# Substitutions in an antibody Fv against ribosomal protein L7AE

The antibody covered a mostly helical surface of the large-subunit ribosomal protein L7AE from Eubacteriales. One helix offered aromatic side chains flanked by lysines and an arginine. Another extended the aromatic patch, and a further helix ran into a glycine-rich loop.

Target sequence: MTASSKMLSYLGFARKSGNLMRGYNTCLSLVEGGKVRLLIVAEDGAEGTKKRFRQKCAVSGTAFRIYGNSDELSRMTGGGGTVYAVTDENFANVIIREIDRTGSEGEMCNDEKGI

Starting antibody: VH: EVQLVESGGGLVQPGGSLRLSCAASGFTFSDFAMNWVRQAPGKGLEWVGEIYSKEILYTTHYAESVKGRFTISRDDSKNSLYLQMNSLKTEDTAVYYCARESWDYLLYSEEDRKYMPWGQGTTVTVSS VL: DIVMTQTPLSLSVTPGQPASISCKSSQSLLYEDGKSDLNWVLQKPGQSPQRLIYEASNRSSGVPDRFSGSGSGTDFTLKISRVEAEDVGVYYCMQTYTRYTFGQGTKLEIK

Residues are numbered sequentially along each chain, with the antibody's marked heavy or light. Every structure and every statement about binding here came from computation, not experiment. Each step made one substitution in the incumbent, the best design up to that point, and was compared with it.

## Step 1: Threonine in place of heavy Tyr58

Heavy Tyr58, in CDR-H2, had no consistent contact with the target. With threonine in its place, predicted affinity fell sharply, and the starting design remained the incumbent.

The variant could not be placed reliably on the target, so contacts did not explain the loss. The tyrosine may have supported the shape of its loop, since the residues on either side did touch the target.

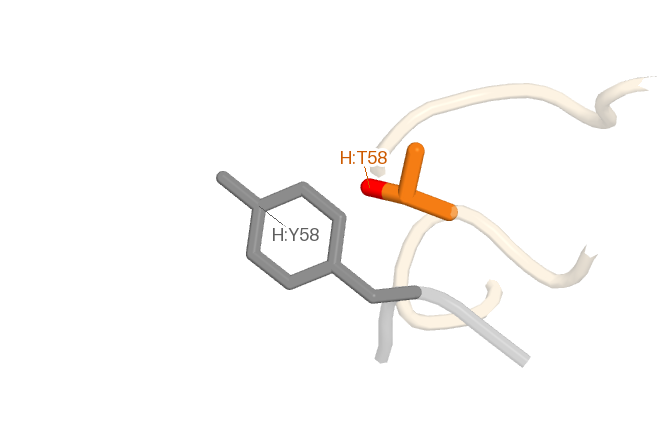
Threonine (orange) in place of heavy Tyr58 (gray), with no target residue, blue in other close-ups, near enough to be drawn. Dashes in these pictures mark polar contacts in a single prediction; the text follows the consensus of the predictions, so the two can differ.

## Step 2: Aspartate in place of heavy Ile56

Aspartate replaced heavy Ile56, a CDR-H2 residue nestled against the target's Tyr10, Phe13 and Phe91. A large decrease in predicted affinity followed, and isoleucine was kept.

No trustworthy model of the complex emerged. Burying a carboxylate among aromatic rings strips away its water without supplying a countercharge, which probably made aspartate a poor match for this patch.

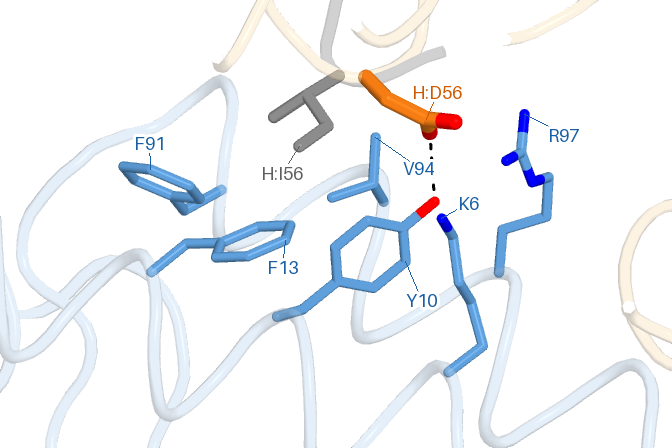
Aspartate in place of heavy Ile56, with target residues including Tyr10, Phe13 and Phe91.

## Step 3: Phenylalanine in place of heavy Leu106

In CDR-H3, heavy Leu106 lay against the target's Leu8, Ser9 and Met76. Putting phenylalanine there left predicted affinity essentially unchanged, so the incumbent stood.

The ring still touched target Leu8 and Met76, and reached Ser5 instead of Ser9. This spot seemed to accept either hydrophobic side chain without rewarding the extra bulk.

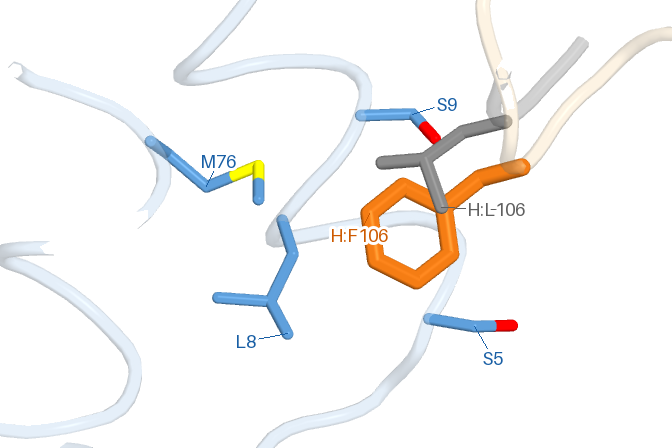
Phenylalanine in place of heavy Leu106, beside target Ser5, Leu8, Ser9 and Met76.

## Step 4: Lysine in place of heavy Tyr52

Heavy Tyr52 of CDR-H2, whose ring rested on the target's Phe13 and Phe91, was exchanged for lysine. Predicted affinity decreased greatly, and the substitution was dropped.

The variant's position on the target was uncertain. Lysine likely gave up aromatic packing while bringing a positive charge toward an already basic helix.

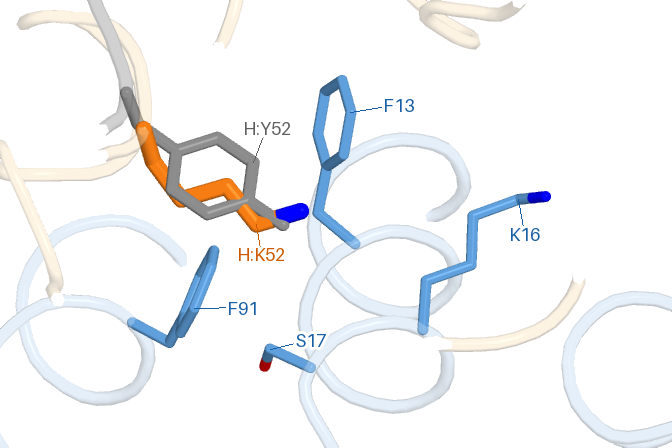
Lysine in place of heavy Tyr52, overlaid on the earlier design's pose, with target Phe13, Lys16, Ser17 and Phe91.

## Step 5: Glycine in place of light Tyr97

Light Tyr97, in CDR-L3, leaned on target Arg15 and hydrogen-bonded to it through its own backbone. It also bonded to the backbone of target Thr77. Glycine at this position brought a steep fall in predicted affinity, and tyrosine stayed.

There was no dependable bound arrangement to inspect. Glycine removes the side chain and loosens the backbone, so both packing and loop shape may have suffered.

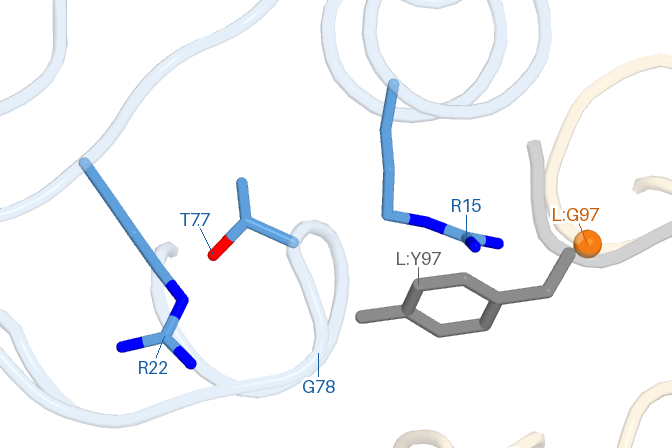
Glycine in place of light Tyr97, with target Arg15, Arg22, Thr77 and Gly78.

## Step 6: Arginine in place of light Tyr100

Arginine was introduced in place of light Tyr100, a CDR-L3 residue without a lasting contact to the target. Predicted affinity rose, and the variant became the incumbent.

The arginine made no lasting contact either. Elsewhere, light Tyr31 gained a hydrogen bond to target Arg15 and packing against Gly78. Heavy His61 lost touch with target Phe91, heavy Leu106 with target Ser9, and light Tyr97 lost its bond to target Thr77. The benefit was presumably indirect, perhaps a resettling of the loops, though these mixed changes did not establish a cause.

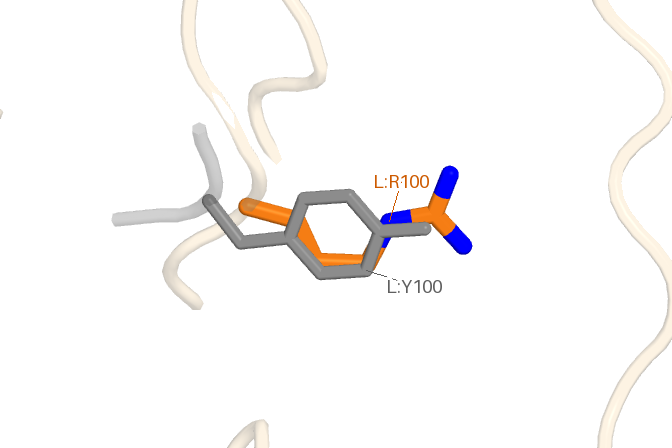
Arginine in place of light Tyr100, with no target residue close enough to appear.

## Step 7: Glutamine in place of light Thr98

Light Thr98, also in CDR-L3, hydrogen-bonded to target Arg15. When glutamine took its place, predicted affinity held about level, and the incumbent kept threonine.

Glutamine lay against target Gly18 instead. Light Tyr31 also lost its bond to target Arg15, while heavy Thr59 gained packing against target Asn90. The gains and losses apparently offset each other.

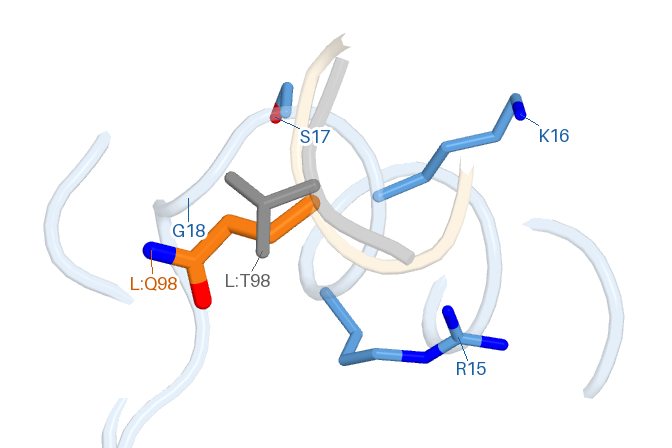
Glutamine in place of light Thr98, near target Arg15, Lys16, Ser17 and Gly18.

## Step 8: Aspartate in place of light Glu32

In CDR-L1, light Glu32 touched Gly79 of the target's glycine-rich loop. Shortening it to aspartate increased predicted affinity, and the substitution was carried forward alongside light Arg100.

Aspartate formed a hydrogen bond to target Ser74. Because the charge was the same, the gain likely came from geometry: a side chain shorter by one methylene could present its carboxylate to the serine with less flexibility to give up.

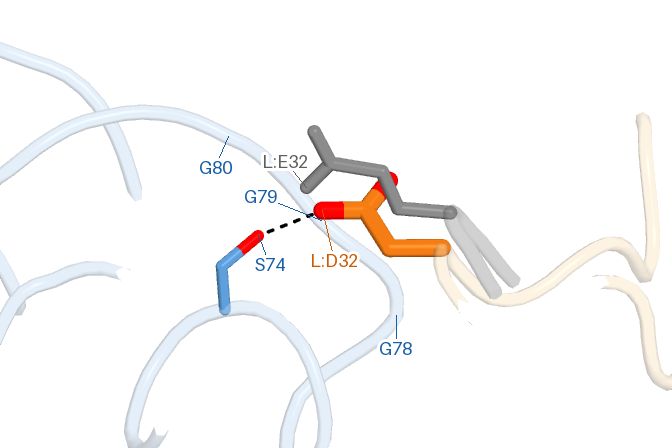
Aspartate in place of light Glu32, with target Ser74, Gly78, Gly79 and Gly80.

## Step 9: Isoleucine in place of heavy Ala33

Heavy Ala33, in CDR-H1, made no regular contact with the target and was replaced with the larger isoleucine. The result was a rise in predicted affinity, so isoleucine joined the incumbent.

The new side chain reached target Phe13, probably filling space beside the ring that a methyl group had left open. Across the interface, light Asp32 gained a hydrogen bond between its backbone and that of target Gly78, which may also have helped.

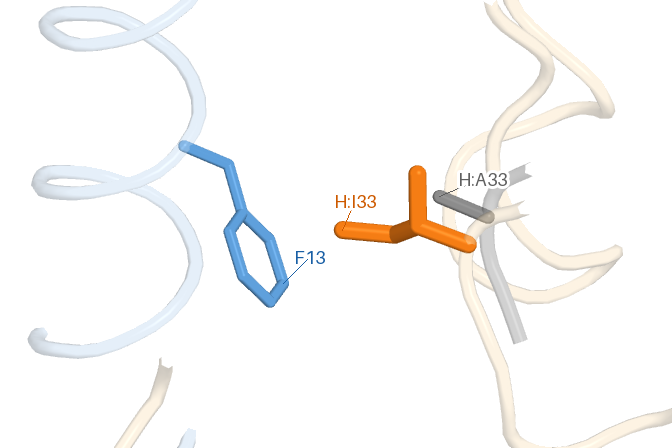
Isoleucine in place of heavy Ala33, next to target Phe13.

## Step 10: Histidine in place of heavy Tyr52

This step put histidine in place of heavy Tyr52, which still sat against target Phe13 and Phe91. Predicted affinity fell, and tyrosine was retained.

Histidine touched the same phenylalanines. Heavy Trp103 gained contact with target Met76, while heavy Glu55 stopped packing against target Tyr10. Taken with the larger loss for lysine, this suggested that a ring helped here, and that a smaller, more polar one was only a partial substitute.

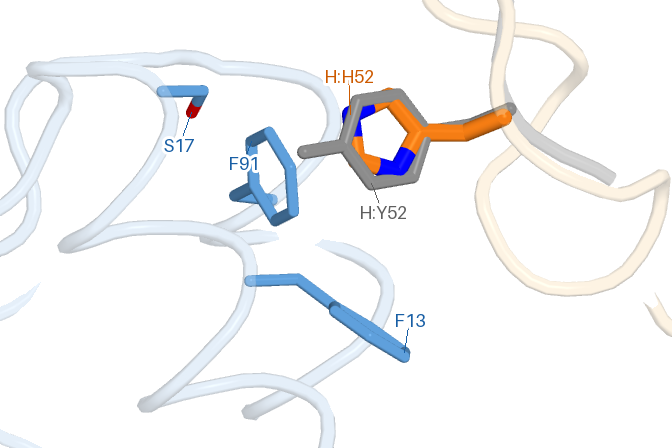
Histidine in place of heavy Tyr52, with target Phe13, Ser17 and Phe91.

## Step 11: Aspartate in place of heavy Glu101

Heavy Glu101, in CDR-H3, had no persistent partner on the target. With aspartate there, predicted affinity decreased, leaving the incumbent as it was.

Aspartate found no partner either, but contacts shifted along the loop. Heavy Tyr105 gained a backbone hydrogen bond to target Ser9 and packing against Phe13. Heavy Asp104 lost its packing against both, and heavy Leu107 lost target Ser9. The longer glutamate may have held CDR-H3 in a more favorable shape.

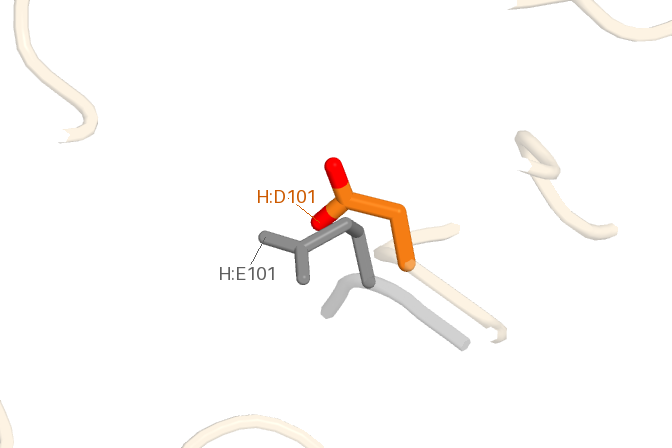
Aspartate in place of heavy Glu101, with no target residue within drawing range.

## Step 12: Phenylalanine in place of light Asp32

Light Asp32 hydrogen-bonded to target Ser74, shared a backbone bond with Gly78 and touched Gly79. Substituting phenylalanine made predicted affinity fall steeply, and aspartate remained.

The ring settled against target Arg75 and Met76 instead. Light Tyr31 gained packing against target Arg15, and light Asp37 a salt bridge to it, but heavy Asp104 lost its hold on target Ser9 and heavy Tyr105 on target Met76. Added nonpolar contact apparently could not replace the hydrogen bonding of a short polar residue.

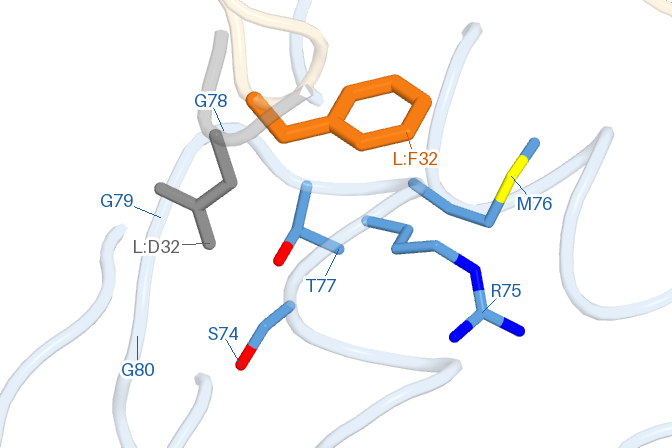
Phenylalanine in place of light Asp32, along the target stretch from Ser74 to Gly80.

## Step 13: Phenylalanine in place of heavy Glu55

Phenylalanine was tried in place of heavy Glu55, a CDR-H2 residue that formed a salt bridge with target Lys6 and both hydrogen-bonded to and lay against Tyr10. Predicted affinity decreased by a wide margin, and glutamate was kept.

The ring only grazed target Tyr10 and Val94. More distant contacts also went, including the bond from light Asp32 to target Ser74. Having neither charge nor a hydrogen-bonding group, the new side chain likely offered too little to this polar edge of the aromatic patch.

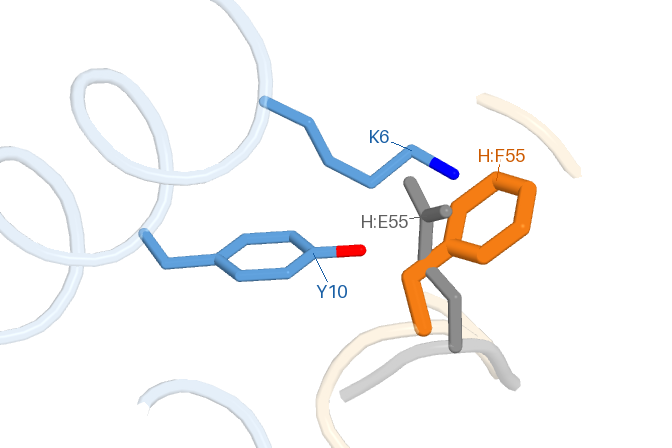
Phenylalanine in place of heavy Glu55, with target Lys6 and Tyr10.

## Step 14: Alanine in place of light Asp37

In the incumbent, light Asp37 of CDR-L1 formed a salt bridge with target Lys16. Once it was trimmed to alanine, predicted affinity fell, and the substitution was set aside.

Alanine had no stable contact with the target. Heavy Glu101 took up a salt bridge with target Lys16, and light Tyr31 gained packing against target Arg15. However, heavy Trp103 lost target Phe13, and heavy Asp104 lost target Ser9. The replacement bridge may have drawn CDR-H3 away from its other partners.

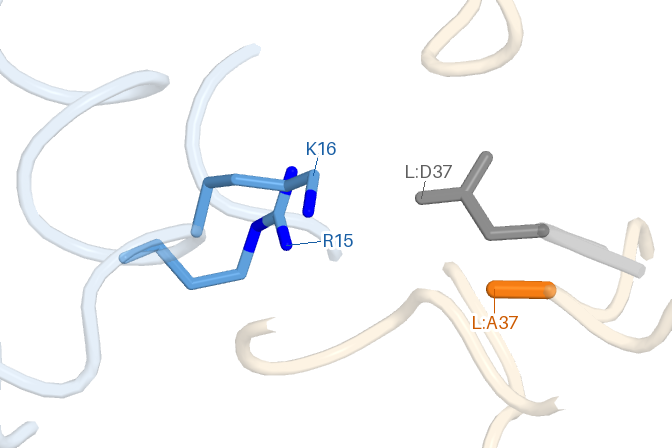
Alanine in place of light Asp37, near target Arg15 and Lys16.

## The final design

The best design was the incumbent from step 9, with arginine in place of light Tyr100, aspartate in place of light Glu32 and isoleucine in place of heavy Ala33. Its predicted affinity had risen far above that of the starting antibody, and its interface was modelled with confidence.

Final sequence: VH: EVQLVESGGGLVQPGGSLRLSCAASGFTFSDFIMNWVRQAPGKGLEWVGEIYSKEILYTTHYAESVKGRFTISRDDSKNSLYLQMNSLKTEDTAVYYCARESWDYLLYSEEDRKYMPWGQGTTVTVSS VL: DIVMTQTPLSLSVTPGQPASISCKSSQSLLYDDGKSDLNWVLQKPGQSPQRLIYEASNRSSGVPDRFSGSGSGTDFTLKISRVEAEDVGVYYCMQTYTRRTFGQGTKLEIK

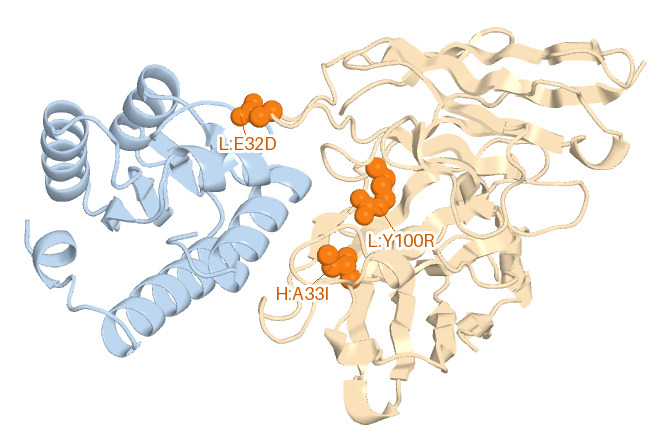
The whole final complex, with the target pale blue, the antibody pale orange and the side chains that differ from the start as orange spheres.

## What this target wants from a binder

The predictions favored hydrophobic cover over target Phe13 and Phe91, supplied by tyrosine at heavy 52 and isoleucine at heavy 56, with isoleucine at heavy 33 adding contact to Phe13. Beside target Leu8 and Met76, heavy 106 accepted either leucine or phenylalanine.

Around this core, they favored well-placed acids: heavy Glu55 for target Lys6 and Tyr10, light Asp37 for target Lys16, and the short light Asp32 for target Ser74. Light residues 96 to 99 held target Arg15 through Ser17, largely by backbone hydrogen bonds, with tyrosine strongly preferred to glycine at light 97.

The changes to avoid were charged or smaller polar residues on the aromatic patch, and nonpolar residues in place of those acids. Positions without direct contacts also deserved care: the predictions favored keeping heavy Tyr58 and heavy Glu101, and placing arginine at light 100.